# Mutating an antibody Fv against chaperone protein DnaJ

Target, chaperone protein DnaJ: MFTRDKMNILSEITISYLQAILGCTVAVDTVDGEQELSIPAGTQPNTILTLENLGVPKLGNDAIRGDHLITVKVDIPTRINAEERDLLEKLAHIKGQSHGKGGLEGFLGSLFHK

Starting Fv, numbered sequentially along each chain: VH: EVQLVESGGGLIQPGGSLRLSCAASGFTFSKYAMSWVRQAPGKGLEWVSVILVIGKTNYADSVKGRFTISRDNSKNTLYLQMSSLRAEDTAVYYCARGLKRREDYWGQGTMVTVSS VL: DIQMTQSPFTLSASVGDRVTITCRASQSVFGKLNWYQQKPGKAPKLLIYAATNLQSGVPSRFSGSESGTDFTLTISSLQPEDFATYYCQQRHFIPSTFGQGTKVEIK

A model of the two together, with the target as the first chain:
């Protein structure tokens, strides 16, 4: 039964949270060499994307193959610079999810009360 | 010994067409992704196109719609069909072998000059 | 497209010097960063792949490191044959992109 488990190839790729939201194309390794994987915009963490027929060939019949199943991992940065923080805080305000006091309040104050 | 030998470069007028070839030897050609990378005189490297093992292709935006990458595994040959050539396409064109997300062997390059 | 920014553009050094070249990616490329050497009139040669792995046949004085989106190529003791131009390349996202290059010249 180990051969049936080996007809599908399992792997992971990592993308940024921005690429998960916006979409991207990544290079991936397969048993048939390097392929590309198109990541749709809005792809959720741990989504499994399939490269059909790029798994292990059936013994005795190369026309029958399993698939290559790729789990999408999404990286959430643990450190961001000041510019990134400013942009994220503005987006959070637009969505009603304000996080920090000093960022957005300072920005709005400079726009309206200078 | 892995060898990649480009040919087909030359002088062409803007709007013209040219086909580059890359003859491969010393490895199982069909098992590798193949790329074209160019270098304008005095400038850095610019990725142009890739063809993957299963025949899927991709292109830099600057050449998309004008250039077509292809391969003939029976002849161990990579091609780049260039059309609607512009002065900014002037460069040395290298073919390169792709292995696990790196270009591990490169040809010597062929010069393409696009000038009136 | 992912921007790869190299620094310095030009570097003067003497044989025996420790040389450091940096490359910054405009976003994370998850370690899929290669370094190439190119001598005048010659094709590029792969030195380092996946940020830190030395290509077969490349001398051990070459090393690579990464910290976030910052990547470093180090030559621990510069040799006469190391005067060349060096390029970084990200190979995680398509299209693949190169830095503008760093020329290492004799002082």
């Amino acid at each position: 039964m180990f051969t049936r488990d080996k007809m599908n190839i399992l792997s992971e790729i990592t993308i940024s949270y921005l690429q998960a939201i916006l979409g991207c194309t990544v290079a991936v390794d397969t048993v048939d060499g390097e392929q590309e994987l198109s990541i749709p915009a809005g792809t959720q963490p741990n989504t499994i994307l399939t490269l059909e027929n790029l798994g292990v060939p059936k013994l005795g019949n190369d026309a029958i193959r399993g698939d290559h199943l790729i789990t999408v991992k999404v990286d959430i940065p643990t450190r961001i610079n000041a510019e990134e923080r400013d942009l994220l805080e503005k987006l959070a305000h637009i969505k009603g999810q304000s996080h920090g006091k000093g960022g957005l309040e300072g920005f709005l104050g400079s726009l309206f009360h200078k | 010994e892995v060898q990649l030998v480009e040919s087909g470069g030359g002088l062409i007028q803007p709007g013209g067409s040219l086909r580059l070839s890359c003859a491969a030897s010393g490895f199982t050609f069909s098992k590798y992704a193949m790329s074209w990378v160019r270098q304008a005189p005095g400038k850095g490297l610019e990725w142009v196109s890739v063809i993957l093992v299963i025949g899927k292709t991709n292109y830099a935006d600057s050449v998309k719609g004008r250039f077509t990458i292809s391969r003939d595994n029976s002849k161990n040959t990579l091609y780049l069909q260039m059309s609607s050539l512009r002065a900014e396409d002037t460069a040395v064109y290298y073919c390169a072998r792709g292995l696990k997300r790196r270009e591990d062997y490169w040809g010597q390059g062929t010069m393409v000059t696009v000038s009136s | 497209d992912i921007q790869m920014t190299q620094s310095p553009f030009t570097l003067s050094a003497s044989v025996g010097d420790r040389v450091t070249i940096t490359c910054r990616a405009s976003q994370s490329v998850f370690g899929k960063l290669n370094w190439y050497q190119q001598k005048p009139g010659k094709a590029p040669k792969l030195l380092i792949y996946a940020a830190t792995n030395l290509q077969s046949g490349v001398p051990s004085r070459f090393s690579g490191s990464e910290s976030g989106t910052d990547f470093t190529l180090t030559i621990s003791s510069l040799q006469p044959e190391d005067f060349a131009t060096y390029y970084c390349q990200q190979r995680h996202f398509i299209p693949s992109t190169f830095g503008q290059g760093t020329k290492v010249e004799i002082k």

All structures and outcomes here came from computed predictions, not from measured affinities.

## Heavy-chain R101→W

Applied to the starting design, heavy-chain R101→W was predicted to disfavor binding. This CDR-H3 arginine had formed a salt bridge with target D29 and a backbone hydrogen bond to target E34. Tryptophan lost both, instead resting against D29 and hydrogen-bonding to the target A27 backbone. Heavy-chain K100 took over the salt bridge, apparently without making up the loss. The starting sequence remained the working design.

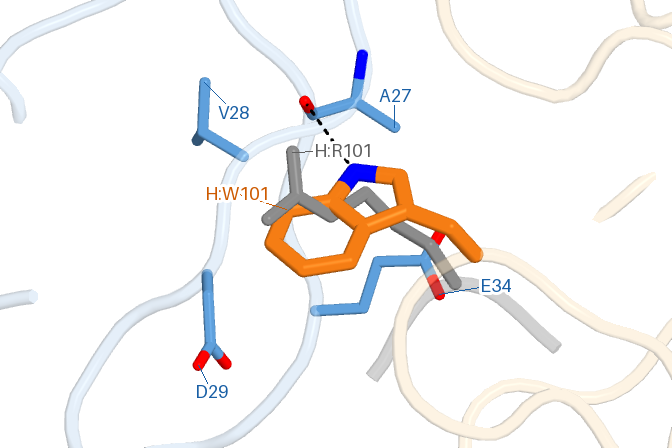
Heavy-chain R101→W beside target A27, V28, D29 and E34, with the old side chain gray, the new one orange and target residues blue. In every panel, a dashed line is a polar contact in that particular model; the text follows the consensus of the predictions, so the two can differ.

## Light-chain T52→S

The predicted affinity of the light-chain T52→S mutant, set against the working design, came out about even. Neither side chain made steady contact with the target from this CDR-L2 position, so removing a methyl group probably mattered little. Elsewhere, heavy-chain V53 lost contact with target D32. The mutation was not kept.

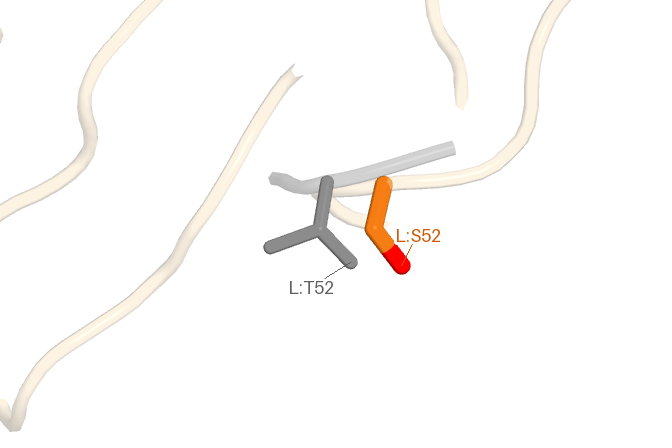
Light-chain T52→S, with no target residue near enough to draw.

## Heavy-chain K100→T + light-chain R91→M

Modelled binding strength for heavy-chain K100→T + light-chain R91→M seemed far lower than for the working design. The CDR-H3 lysine had only grazed target D29 and E34, whereas the CDR-L3 arginine had formed a salt bridge with E34. The mutant could not be placed reliably on the target and was dropped. Removing positive charges beside an acidic patch was a plausible cause, though neither mutation was tested alone.

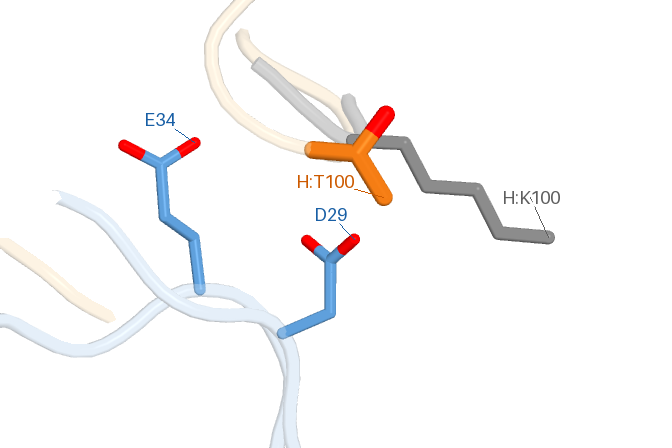
Heavy-chain K100→T, overlaid on the earlier design's pose, near target D29 and E34.

## Light-chain F93→Y

Light-chain F93→Y favored binding in the predictions. The CDR-L3 phenylalanine had lain against target Q19, C24 and V26. Tyrosine preserved those contacts and added a hydrogen bond to the target S16 backbone, while light-chain Q27 switched its hydrogen bond from target Q19 to S16. The hydroxyl probably supplied a polar anchor without disturbing the ring's fit. This mutant became the working design.

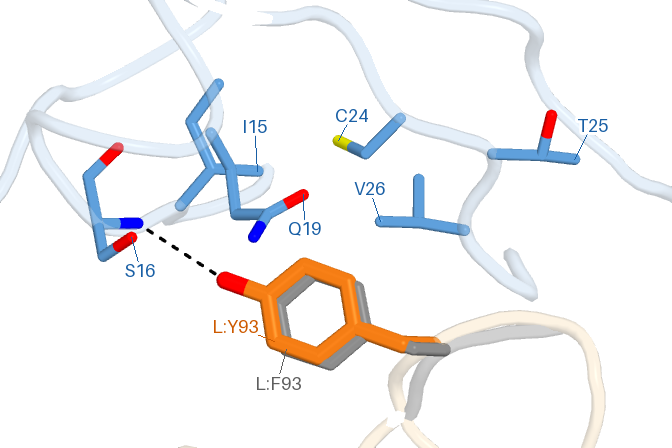
Light-chain F93→Y among target I15, S16, Q19, C24, T25 and V26.

## Heavy-chain V53→P

The computed affinity of heavy-chain V53→P roughly matched that of the working design. Valine in CDR-H2 had touched target D32, while proline only brushed D32 and E34, and light-chain I94 lost contact with target E36. These contacts appeared to count for little, and valine stayed.

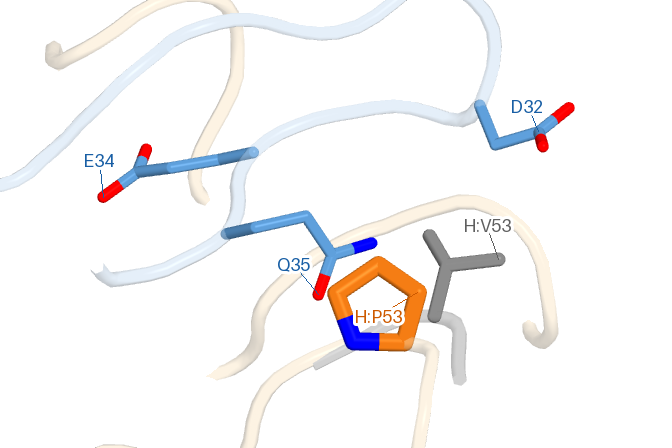
Heavy-chain V53→P near target D32, E34 and Q35.

## Light-chain H92→Y

Predicted binding for light-chain H92→Y fell far below that of the working design. Both CDR-L3 residues hydrogen-bonded to the backbone at target T14 and A27, and tyrosine leaned on target V26 where histidine had met I13. That modest shift did not explain so large a drop, though the bigger ring may have been hard to accommodate. Histidine was retained.

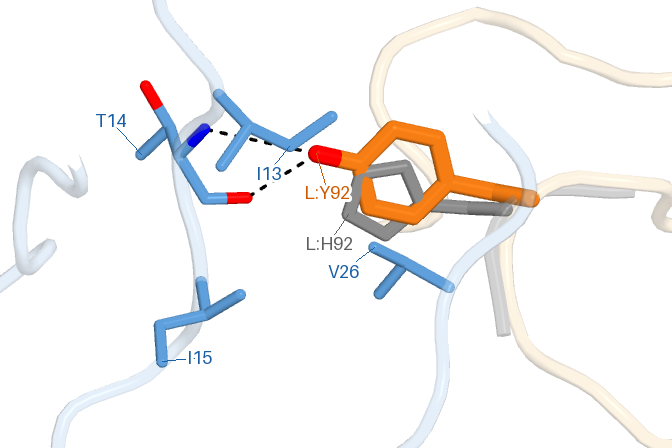
Light-chain H92→Y beside target I13, T14, I15 and V26.

## Light-chain R91→K + I94→V

Applied to the working design, light-chain R91→K + I94→V was computed to be binding-neutral. In CDR-L3, lysine maintained arginine's salt bridge with target E34. Valine kept isoleucine's backbone hydrogen bond with target T25 and its contacts with T25, V26 and E36, losing only A27. Conserving charge and backbone pairing seemed sufficient, but the pair was not adopted.

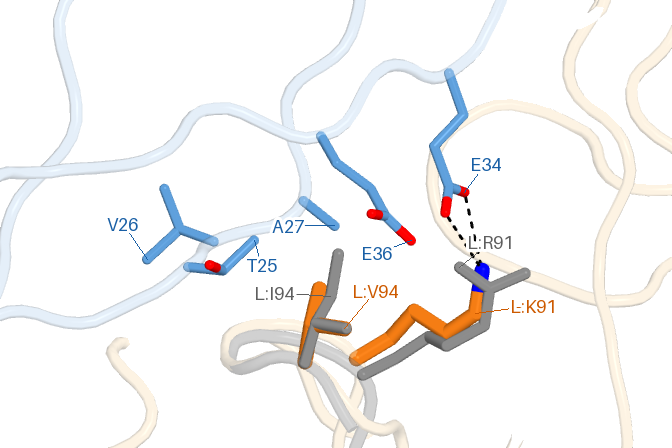
Light-chain R91→K + I94→V with target T25, V26, A27, E34 and E36.

## Light-chain H92→Q + I94→V

Set against the working design, the modelled affinity of light-chain H92→Q + I94→V came out about even. Glutamine reproduced histidine's hydrogen bonds to the target backbone at T14 and A27 but lost the I13 contact, and valine again gave up target A27. A ring therefore seemed dispensable at light-chain position 92. Neither mutation was kept.

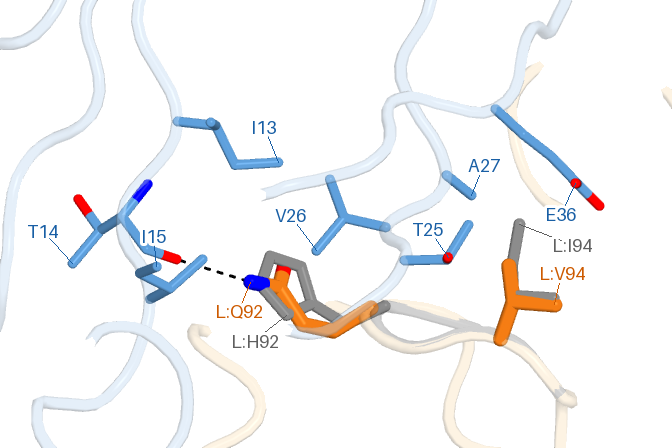
Light-chain H92→Q + I94→V with target I13 to I15, T25 to A27, and E36.

## Light-chain F30→N + Y93→H

Expected binding strength for light-chain F30→N + Y93→H was far lower than for the working design. The CDR-L1 phenylalanine had covered target T14, I15 and D75, and the tyrosine had engaged target S16, Q19, C24 and V26. No trustworthy bound arrangement emerged, and the mutant was discarded. Smaller, more polar side chains probably buried this surface poorly, though their separate effects were unknown.

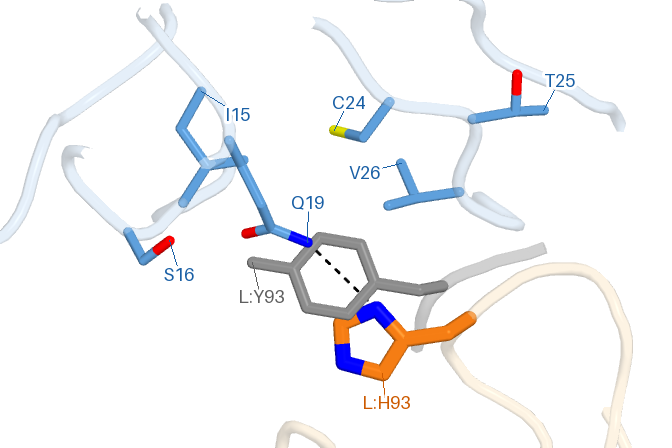
Light-chain Y93→H with target I15, S16, Q19, C24, T25 and V26.

## Heavy-chain L52→W

Heavy-chain L52→W was predicted to favor binding. Leucine in CDR-H2 had contacted target Q35 and E36, and tryptophan extended that footprint to A27 and E34. Nearby, heavy-chain V53 reached target G33, while heavy-chain I54 met target L54 and gained a backbone hydrogen bond to target Q35.

Heavy-chain N58 lost its hydrogen bond to target E36, and light-chain I94 left target A27, but the broad indole's coverage of the target strands apparently outweighed this. The mutation joined light-chain Y93 in the working design.

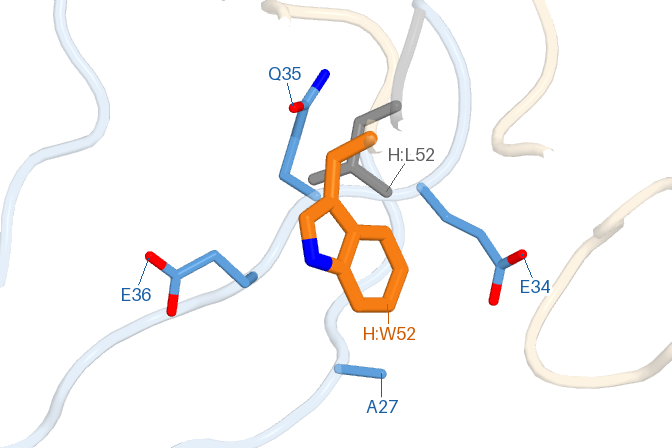
Heavy-chain L52→W against target A27, E34, Q35 and E36.

## Light-chain H92→L

The computed affinity of light-chain H92→L came out level with the working design. Leucine retained histidine's contacts with target I13 and V26 and its backbone pairing with A27, but lost the hydrogen bond to T14. Heavy-chain N58 regained target E36 and light-chain F30 touched target S16, while heavy-chain R101 lost its salt bridge to target D29. Gains and losses seemed to cancel, leaving the working design unchanged.

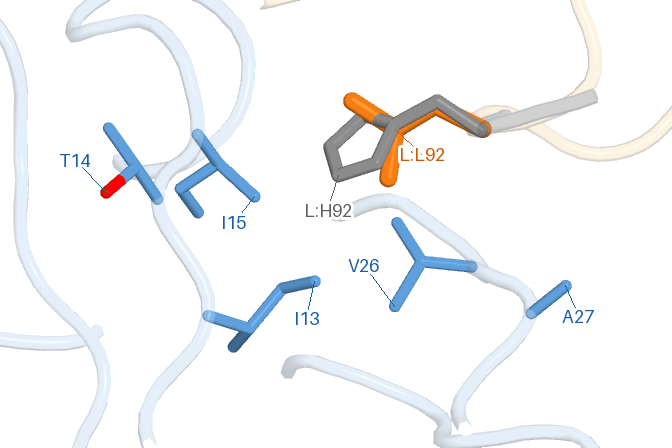
Light-chain H92→L beside target I13, T14, I15, V26 and A27.

## Light-chain S28→N

Predicted binding strength for light-chain S28→N seemed much the same as for the working design. Serine and asparagine alike only skimmed target D75 from CDR-L1, suggesting a peripheral position. Serine stayed.

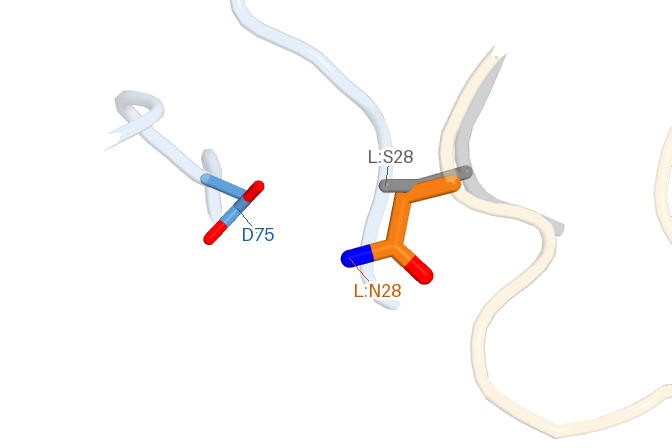
Light-chain S28→N near target D75.

## Heavy-chain R101→W + light-chain H92→L

Applied together, heavy-chain R101→W + light-chain H92→L favored modelled binding. Tryptophan gave up the salt bridge to target D29 but spread across A27, V28 and D29, keeping the hydrogen bonds to A27 and E34. Leucine again held target I13, V26 and A27 without the bond to T14. Heavy-chain N58 recovered its bond to target E36, and light-chain F30 reached target S16.

Leucine alone had been neutral, so tryptophan appeared to tip the balance, despite having hurt the starting design. Its backbone bond to target E34 survived this time, perhaps because of leucine or the mutations adopted in between. Both mutations entered the working design.

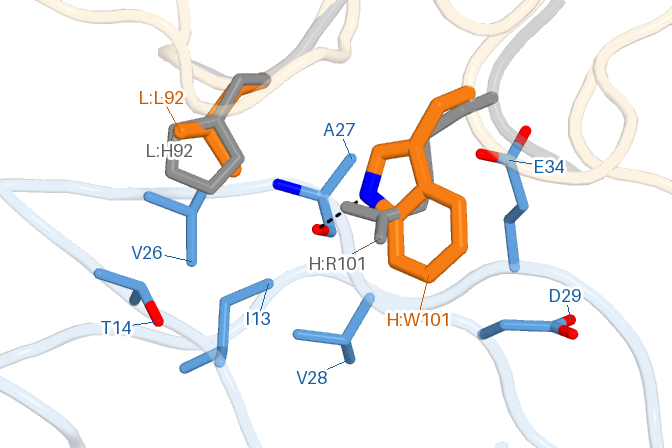
Heavy-chain R101→W + light-chain H92→L with target I13, T14, V26 to D29, and E34.

## Heavy-chain W52→R

The predicted affinity of heavy-chain W52→R came out behind the working design. Arginine still lay along target E34 to E36 and added a salt bridge with E34, but lost A27. Heavy-chain I54 traded its packing against target Q35 for D32, heavy-chain V53 left target G33, and heavy-chain L99 lost a backbone hydrogen bond to target E34. Shape seemed to matter more here than complementary charge, and tryptophan stayed.

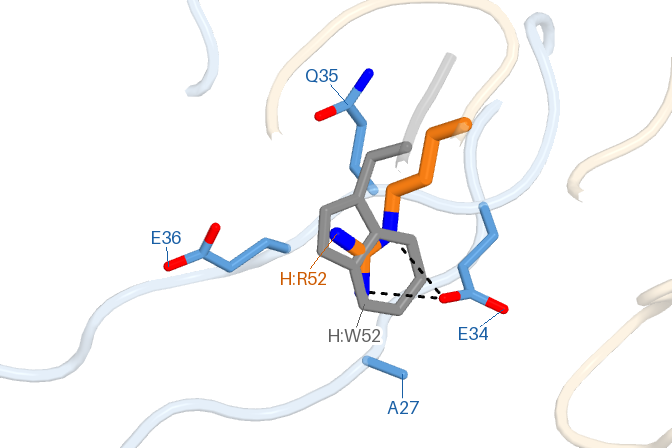
Heavy-chain W52→R beside target A27, E34, Q35 and E36.

## Heavy-chain K56→Y

Computed binding strength for heavy-chain K56→Y seemed level with the working design. Tyrosine kept this CDR-H2 position against target E36 without lysine's salt bridge, and heavy-chain V53 gained contact with target E34. That charge pair appeared replaceable, but the mutation was not carried forward.

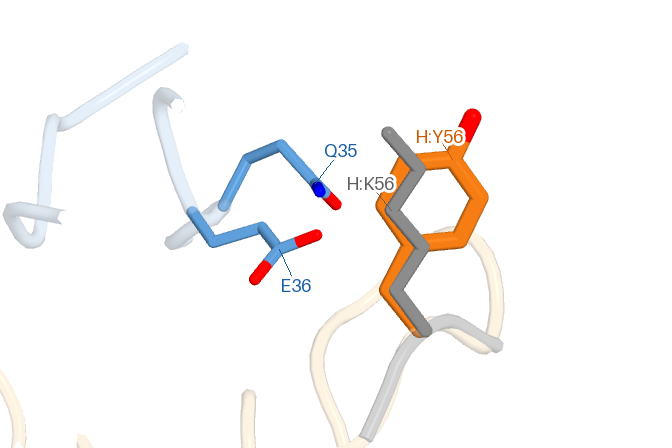
Heavy-chain K56→Y near target Q35 and E36.

## Heavy-chain W52→T + light-chain L92→V

Heavy-chain W52→T + light-chain L92→V was predicted to disfavor binding strongly. Threonine hydrogen-bonded to target Q35 but no longer reached A27 or E34. Valine kept the backbone pairing with target A27 but lost I13 and V26. Although heavy-chain A33 gained contact with target E34, heavy-chain I54 and L99 lost their backbone hydrogen bonds and heavy-chain K56 its salt bridge. The shorter side chains probably left the interface underfilled, though neither could be blamed alone. The mutant was rejected.

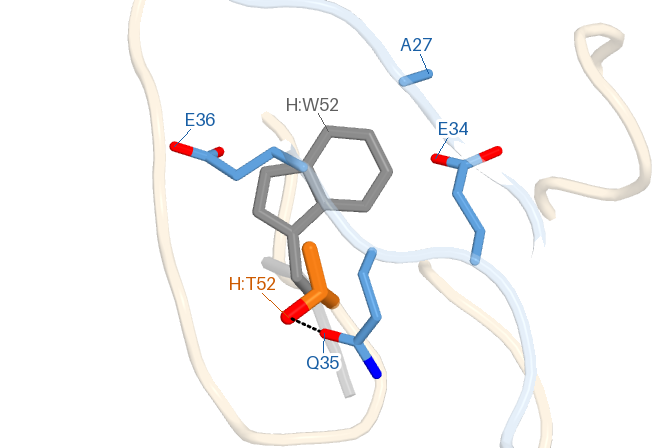
Heavy-chain W52→T with target A27, E34, Q35 and E36.

## The final design and what the predictions favored

The best design carried heavy-chain L52→W + R101→W and light-chain H92→L + F93→Y, and its predicted binding was far better than that of the start.

Final Fv: VH: EVQLVESGGGLIQPGGSLRLSCAASGFTFSKYAMSWVRQAPGKGLEWVSVIWVIGKTNYADSVKGRFTISRDNSKNTLYLQMSSLRAEDTAVYYCARGLKWREDYWGQGTMVTVSS VL: DIQMTQSPFTLSASVGDRVTITCRASQSVFGKLNWYQQKPGKAPKLLIYAATNLQSGVPSRFSGSESGTDFTLTISSLQPEDFATYYCQQRLYIPSTFGQGTKVEIK

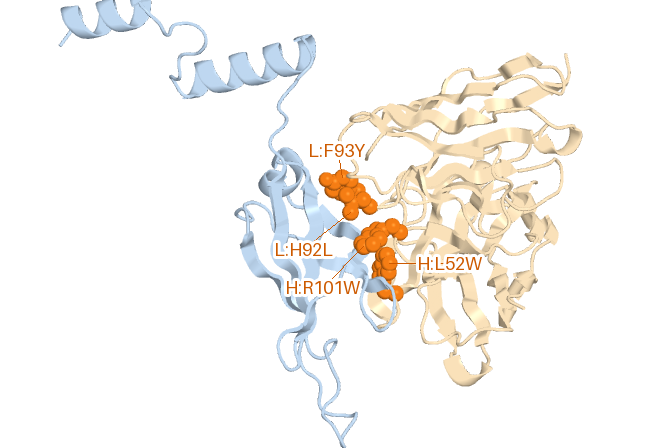
The final complex, with the target pale blue, the binder pale orange and side chains that differ from the start as orange spheres.

The predictions favored broad side chains lying across the target's strands, anchored by backbone hydrogen bonds. Tryptophan at heavy-chain 52 covered target A27 and E34 to E36, and tyrosine at light-chain 93 combined ring contacts with a bond to target S16. Tryptophan at heavy-chain 101 covered target A27 to D29, but helped only alongside the other adopted mutations.

Light-chain 92 accepted medium-sized histidine, glutamine or leucine, and light-chain 94 paired with target T25 as either isoleucine or valine. Paired mutations also suggested keeping an aromatic residue at light-chain 30 and a positive charge at light-chain 91, facing target E34.

The predictions argued against tyrosine at light-chain 92, shrinking that position together with heavy-chain 52, making light-chain 30 and 93 smaller and more polar together, or removing the charges at both heavy-chain 100 and light-chain 91. They also disfavored trading the fit of heavy-chain W52 for an extra salt bridge, even on this acidic surface.